Student: The target is an MGMT family protein from Corynebacterium pygosceleis: MRRLRRASASIPEGMWASYGDVGAAIGTGARAVGTMLATGAGFTGAHRILRADGTVSEGFRWADDGDDRDPRSLLVAEGVVFTGAGRAARICRMEVDELRALISAPSPPG

The starting binder is a nanobody: DVQLVESGGGLVQPGGSLRLSCAASESDFSIYTMAWYRQGPGEQRELVAVITSRGIKKYADSVKGRFTISRDNAKNMVYLLMSNLRPEDTAVYYCNRRNSGPWGQGTQVTVSS

Modelled complex:
Amino acid sequence: MRRLRRASASIPEGMWASYGDVGAAIGTGARAVGTMLATGAGFTGAHRILRADGTVSEGFRWADDGDDRDPRSLLVAEGVVFTGAGRAARICRMEVDELRALISAPSPPG
Amino acid sequence: DVQLVESGGGLVQPGGSLRLSCAASESDFSIYTMAWYRQGPGEQRELVAVITSRGIKKYADSVKGRFTISRDNAKNMVYLLMSNLRPEDTAVYYCNRRNSGPWGQGTQVTVSS
């Protein structure tokens, strides 16, 4: 959980990563990432974690049940470009090595 | 909110170079991912290059290896260094932190012999 919270918080505004990318960066698989996001709390940037094809997971939910913000609308507002097929553009996708570097770096300035 | 002023465009020959500048008025500029977009005649606006707050850079395949995005957070500036320009790079170039507006006026780049 702690490593996943750090990974989700490390994805910059306007970028995205797949469940598999995050899994590789923290030493687990895509299914485990999805389960942890679904059952845990305290994940900043959870909406920036998408399916590998760039779509928002149909199972996506916020930790707070009262939160009804649309993940895609948030990503668009942050600068993520979506294709006509509803897929987040690969130019906005983090590489696993980039994620690893950000997770290992000192905390970003506040 | 943010006001964006693009500059540095012009008429150049194929193979030429230009450096575009984007001045942003927002004092929290350094925390945002910034991007360059372009819109050619009769075309949709397309994302060309991205630079994150942490300095990670991404490029569209059509410009990779020819364009370099950079930023100067102390001056609230974003730059696009364009090299080996081609006629298909002709477009109005815009900077923005978001895929949606408001957009600046842009700066025209024309690549023609």

Tutor: Every structure and binding outcome we discuss is a model's prediction, and none is an experimental measurement.

Student: Numbering each chain sequentially, what happens when the binder takes p.Ile56His and p.Arg97Tyr?

Tutor: Predicted binding is far weaker. The binder's Ile56, in CDR2, lies against the target's Glu98 and Leu102, while Arg97, in CDR3, only grazes target Glu78 and Gly79. The mutant has no reliable pose. A polar histidine may suit the leucine poorly, but either mutation could be responsible.

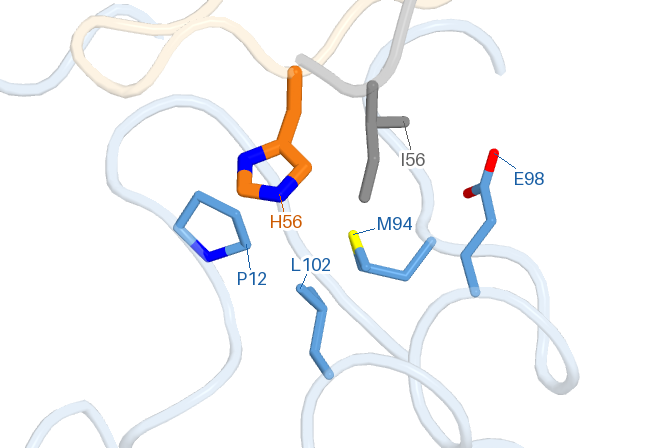
Binder p.Ile56His near target Glu98 and Leu102, with the old side chain gray, the new one orange and target residues blue. These views use one predicted model apiece and draw its polar contacts as dashes; the text follows the consensus of the predictions, so the two can differ.

Student: What about p.Lys58Asn with p.Asn99Asp?

Tutor: This mutant underperforms badly in silico. Lys58, in CDR2, rests on the target's Met15 and Ile91, hydrogen-bonds to its Arg93 backbone and forms a salt bridge with its Glu98. Asn99, in CDR3, touches target Val81. The pair removes a long, positive side chain and adds a negative one, and no dependable complex emerges.

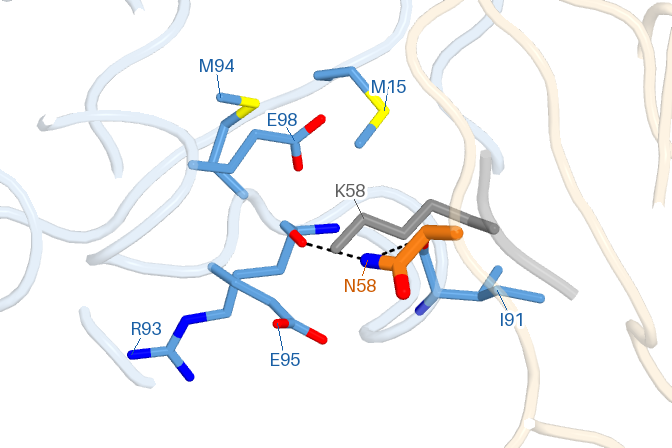
p.Lys58Asn with target Met15, Ile91, Arg93 and Glu98.

Student: And p.Ile56Asn with p.Lys58Arg?

Tutor: The pair is computed to be strongly unfavorable, with no trustworthy pose. Arginine keeps the charge, but its broad tip may not fit where lysine's amine does. Asparagine also gives up the nonpolar surface facing target Leu102, so I cannot assign the blame.

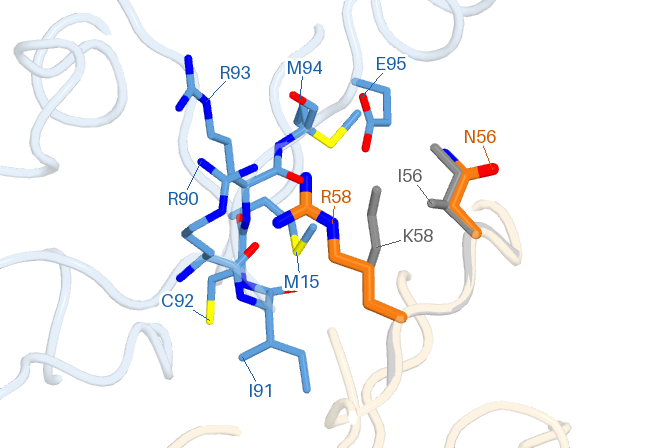
p.Lys58Arg and p.Ile56Asn, overlaid on the earlier pose, with target Met15, Ile91 and Arg93.

Student: How do p.Ile31Ser and p.Arg98Pro fare?

Tutor: Predicted binding is weaker. Ile31, in CDR1, brushes target Glu13, and serine makes no lasting contact. The binder's Arg98, in CDR3, touches target Ala77 and hydrogen-bonds to its backbone, which proline cannot do. The pose shifts: Pro98 sits on Gly79 and Val81, and Asn99 bonds to the target's Phe82 backbone. Meanwhile binder Tyr32 and Thr33 lose Glu13, and Thr52 loses Pro12, apparently a poor exchange.

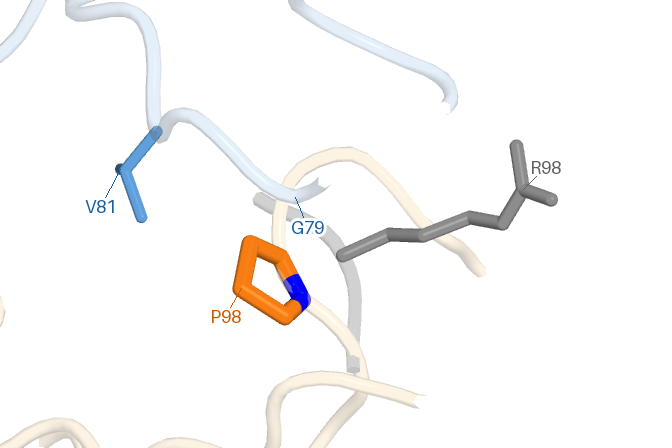
p.Arg98Pro with target Gly79 and Val81, the old binder overlaid on the new pose.

Student: What does p.Lys58His do alone?

Tutor: It is computed to be highly unfavorable, and the binder cannot be placed reliably. Histidine is shorter and mostly neutral, so it probably cannot replace lysine's bonds to the target's Arg93 and Glu98.

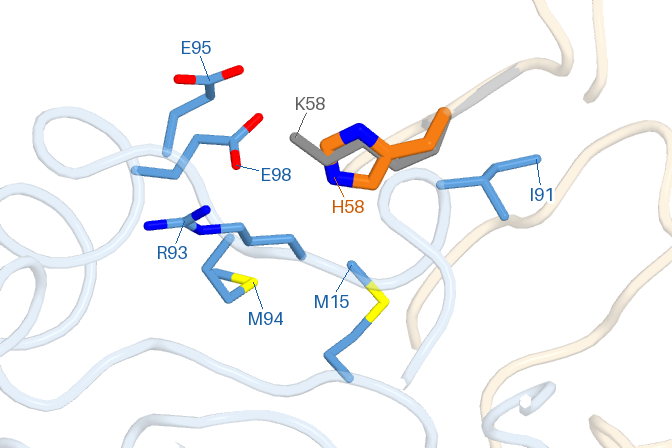
p.Lys58His, overlaid on the earlier pose, with target Arg93 and Glu98.

Student: And p.Lys58Ala?

Tutor: Predicted binding is again much weaker, without a credible pose. Alanine is unlikely to clash, which suggests that the cost comes from losing lysine's own packing and polar bonds.

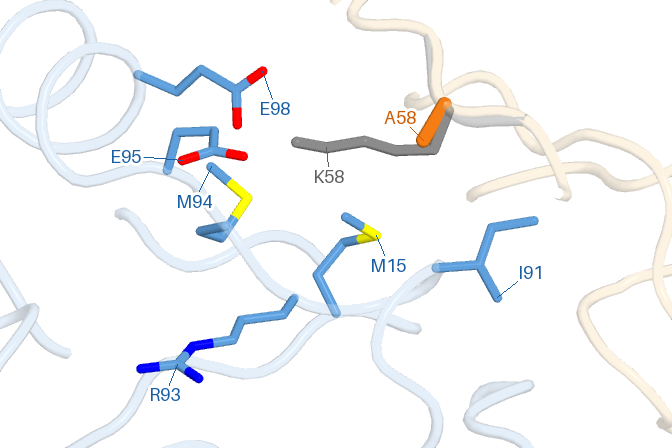
p.Lys58Ala, overlaid on the earlier pose, with target Met15, Ile91 and Glu98.

Student: What comes of p.Val50Phe with p.Tyr59Leu?

Tutor: The mutant underperforms heavily in silico. Both CDR2 residues face target Ile91, Val50 closely and Tyr59 only glancingly. No convincing complex forms. Phenylalanine may be too bulky here, though losing the tyrosine could also matter.

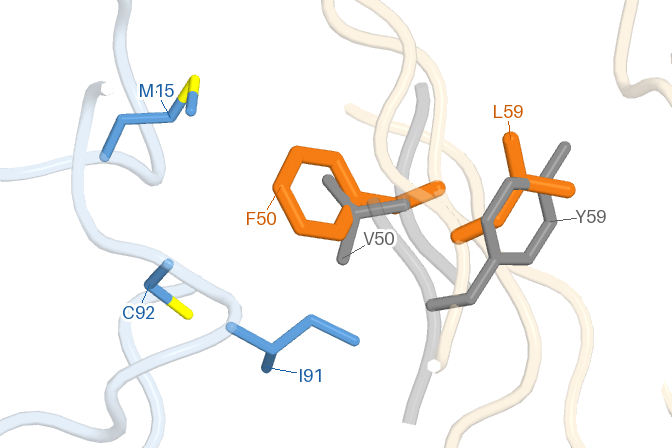
p.Val50Phe and p.Tyr59Leu with target Met15, Ile91 and Cys92.

Student: How about p.Thr33Ile with p.Val50Ala?

Tutor: That combination is computed to be very unfavorable and gives no reliable pose. Thr33, in CDR1, hydrogen-bonds to the target's Glu13 backbone, and isoleucine has no hydroxyl to offer. Alanine has less surface to lay against Ile91. Either loss might explain it.

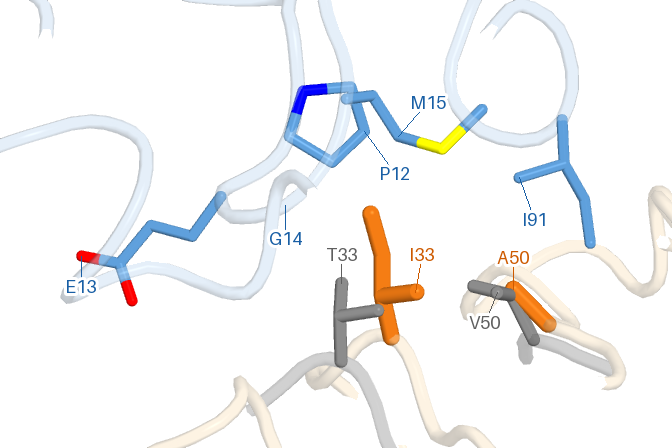
p.Thr33Ile and p.Val50Ala with target Glu13, Met15 and Ile91.

Student: Does p.Tyr59Lys change anything?

Tutor: Predicted binding is weaker. Lysine skims target Ile91 just as tyrosine does, so the contacts do not explain the drop.

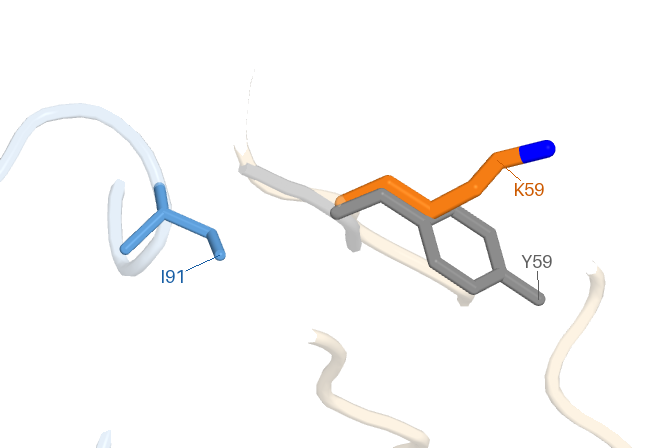
p.Tyr59Lys beside target Ile91.

Student: What about p.Ile31Asn with p.Thr33Gln?

Tutor: This mutant outperforms the starting design in silico and becomes the running best. Asn31 gives up the faint contact with target Glu13, while Gln33 keeps the hydrogen bond to that backbone. Elsewhere, binder Val50 gains Met15, and Arg98 touches Gly14 and bonds to its backbone. Tyr32 loses Glu13, and Thr52 loses its packing on Pro12 and Met15. The longer glutamine may let the binder settle differently on this target loop, but neither mutation is tested alone.

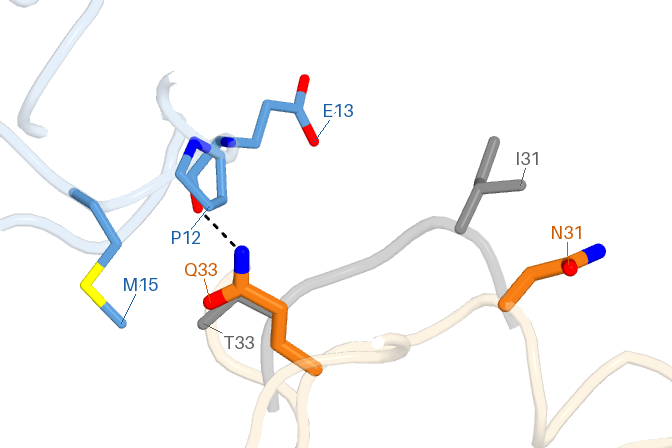
p.Thr33Gln and p.Ile31Asn with target Pro12, Glu13 and Met15.

Student: Carrying those two forward, what do p.Tyr32Gly and p.Thr52Val do?

Tutor: Predicted binding is essentially unchanged, so the running best stays. Neither tyrosine nor glycine at CDR1 position 32 holds a steady contact. In CDR2, Thr52 only brushes target Met15, whereas valine nestles against both Pro12 and Met15, and Val50 loses Met15.

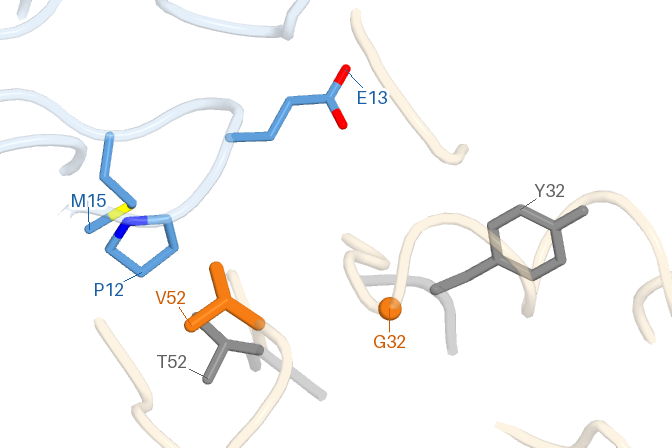
p.Thr52Val and p.Tyr32Gly with target Pro12, Glu13 and Met15.

Student: And p.Arg98Thr?

Tutor: It is computed to be about neutral and is not kept. The binder's Arg98 now bonds to the target's backbone at Gly14 and Gly79, while threonine simply rests on Gly79. Gln33 trades its Glu13 bond for contact with Gly14, and Thr52 regains Pro12 and Met15. The added packing may offset the missing hydrogen bonds.

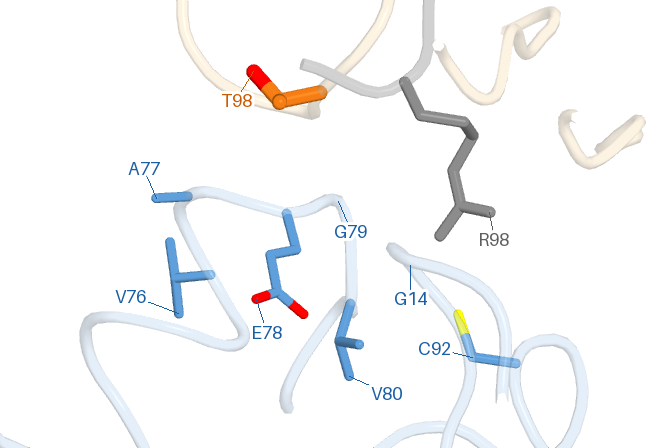
p.Arg98Thr with target Gly14, Ala77 and Gly79.

Student: What does p.Thr52Val do by itself?

Tutor: Predicted binding is stronger, making this the running best. Valine swaps threonine's hydroxyl for a methyl and sits against target Met15, plausibly a better match for that nonpolar side chain. Binder Arg54 gains Ala105, while Val50 loses Met15. Since the same mutation gives no gain alongside p.Tyr32Gly, that glycine seems to carry a cost, perhaps by loosening CDR1.

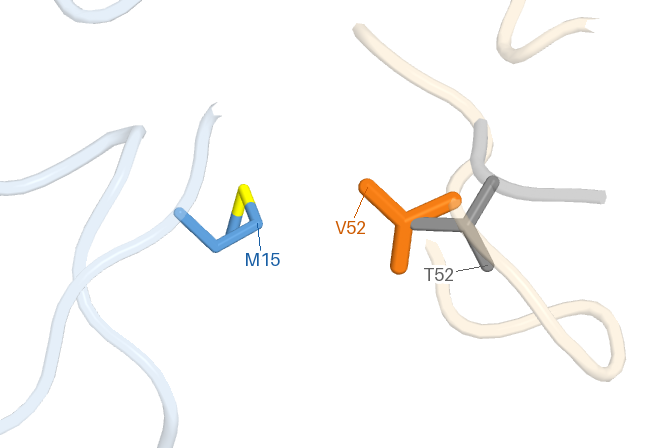
p.Thr52Val beside target Met15.

Student: With Val52 in place, how does p.Gln33Tyr fare?

Tutor: It underperforms severely in silico. Tyrosine drops the bond to target Glu13, reaching instead to Gly14 and Gly79 and bonding to the Gly79 backbone. Binder Arg98 loses its hold on Gly14, and Arg54 loses Ala105. The ring seems to intrude on the arginine's place near Gly14, so a new hydrogen bond need not be a net gain.

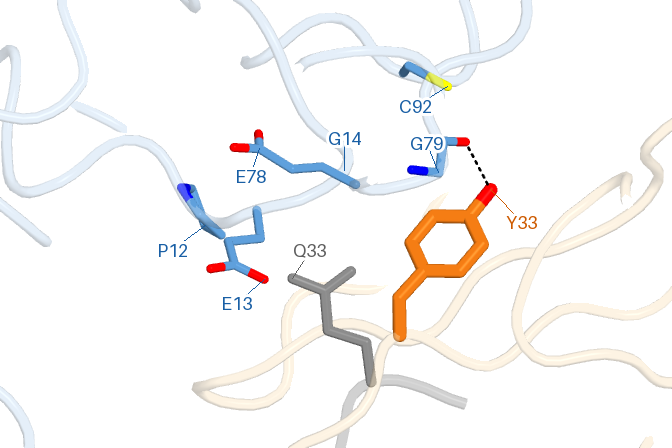
p.Gln33Tyr with target Glu13, Gly14 and Gly79.

Student: What about p.Tyr59Ala with p.Arg98Glu?

Tutor: Predicted binding is far weaker, and the pose is uncertain. Glutamate cannot donate arginine's hydrogen bonds to the target's Gly14 and Gly79, and it brings negative charge near Glu13 and Glu78. Threonine is tolerated here, so charge is a plausible culprit. However, removing Tyr59 may also hurt, despite its light touch on Ile91.

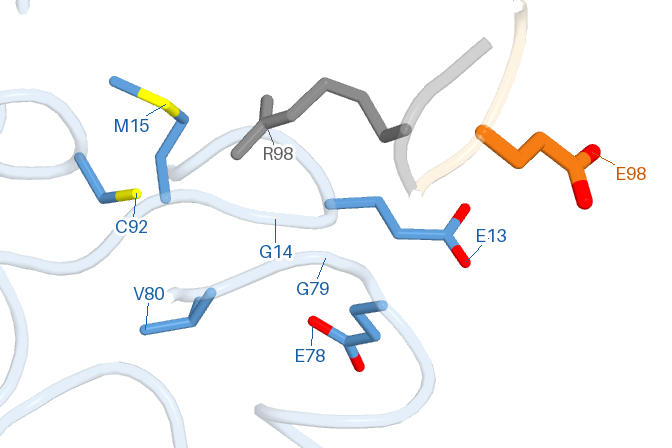
p.Arg98Glu, overlaid on the earlier pose, with target Glu13, Gly14, Glu78 and Gly79.

Student: And p.Asn99Gln?

Tutor: The mutant performs about level with the running best in silico and is not kept. Asn99 hydrogen-bonds to the target's Val76 backbone in this design, whereas glutamine only grazes Glu13 and Ala77. That bond appears dispensable.

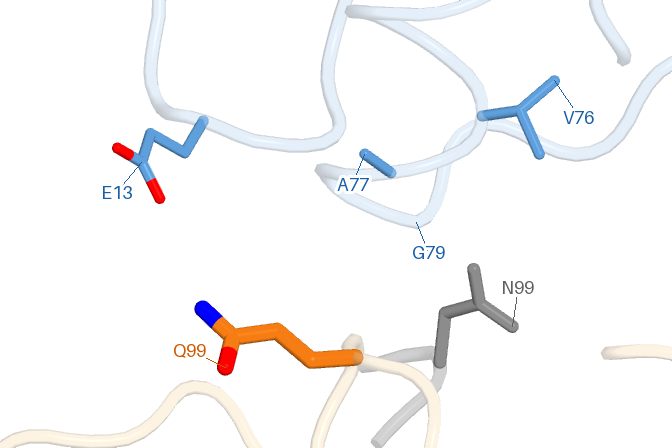
p.Asn99Gln with target Glu13, Val76 and Ala77.

Student: What happens with p.Gln33Tyr and p.Ile56Tyr together?

Tutor: They are computed to be strongly unfavorable, leaving no dependable pose. Gln33 bonds to target Glu13, and Ile56 lies on Glu98 and Leu102. Tyr33 is already very costly alone, so this says little about whether a ring fits at 56.

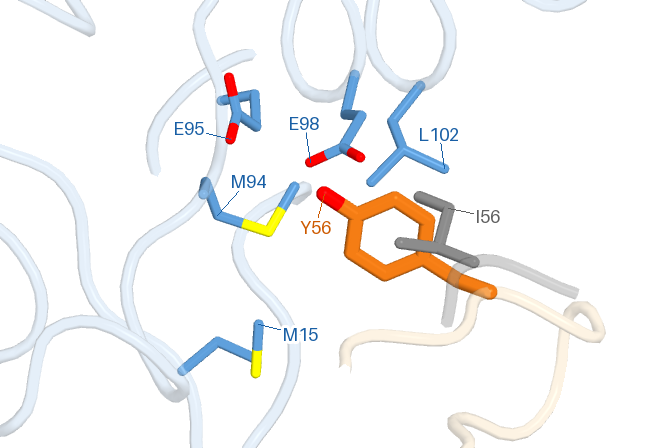
p.Ile56Tyr with target Met94, Glu98 and Leu102.

Student: How about p.Val50Ile with p.Lys57Arg?

Tutor: The pair outperforms the running best in silico and replaces it. Val50 no longer has a steady target contact, and isoleucine, one carbon larger, reaches Ile91. At CDR2 position 57, lysine and arginine both just skim target Glu98. The restored nonpolar contact is the likelier explanation, though the two mutations are not separated.

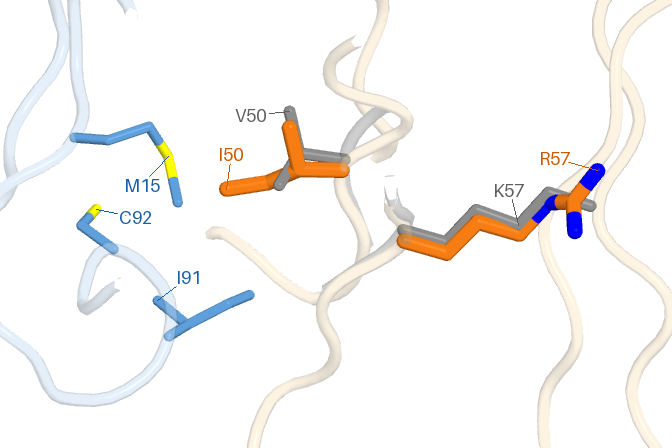
p.Val50Ile and p.Lys57Arg with target Met15, Ile91 and Cys92.

Student: On that design, what do p.Gln33His and p.Lys58Tyr do?

Tutor: Predicted binding is much weaker, with no credible complex. Histidine may not reproduce glutamine's bond to target Glu13. Tyrosine could offer packing against Met15 and Ile91, but cannot form the salt bridge with Glu98. That fits the other Lys58 mutants, although both mutations may contribute.

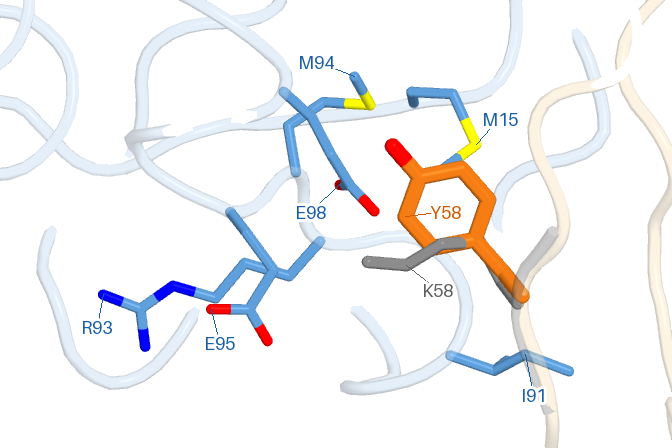
p.Lys58Tyr, overlaid on the earlier pose, with target Met15, Ile91, Arg93 and Glu98.

Student: Which design is best overall?

Tutor: The one carrying p.Ile31Asn, p.Thr33Gln, p.Val50Ile, p.Thr52Val and p.Lys57Arg. Its interface is modelled with confidence, and its predicted binding is far stronger than the starting design's.

Its sequence is: DVQLVESGGGLVQPGGSLRLSCAASESDFSNYQMAWYRQGPGEQRELVAIIVSRGIRKYADSVKGRFTISRDNAKNMVYLLMSNLRPEDTAVYYCNRRNSGPWGQGTQVTVSS

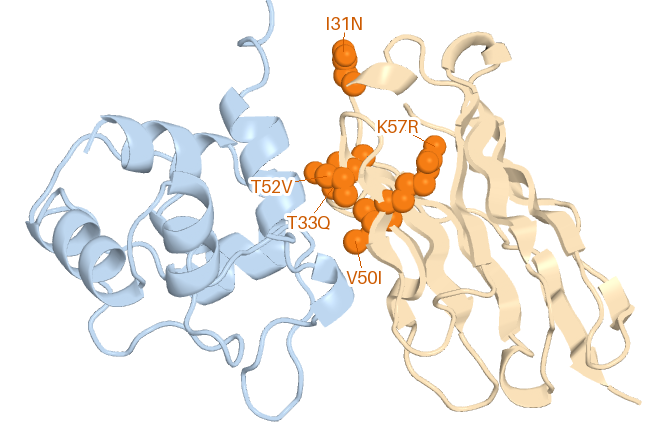
The final complex, with the target pale blue, the binder pale orange and side chains that differ from the start as orange spheres.

Student: So what does this target want from a binder?

Tutor: The predictions favor lysine at binder position 58 most clearly. It combines packing on the target's Met15 and Ile91 with a backbone bond to Arg93 and a salt bridge to Glu98.

Around it, they favor medium-sized aliphatic side chains: Ile50 on target Ile91, Val52 on Pro12 and Met15, and Ile56 on Glu98 and Leu102. Framework Leu47 covers Val81 and Ile91, Arg54 rests on Leu102 and Ala105, and framework Asp61 forms a salt bridge with Arg90, though these three are never varied.

For the target's exposed backbone, they favor flexible hydrogen-bond donors: Gln33 for Glu13, and Arg98 for Gly14 and Gly79, with threonine tolerated at 98.

They argue against replacing Lys58, putting tyrosine at 33 or lysine at 59, and probably against glycine at 32. On the weaker evidence of paired mutations, they also discourage phenylalanine or alanine at 50, polar residues at 56, and proline or glutamate at 98.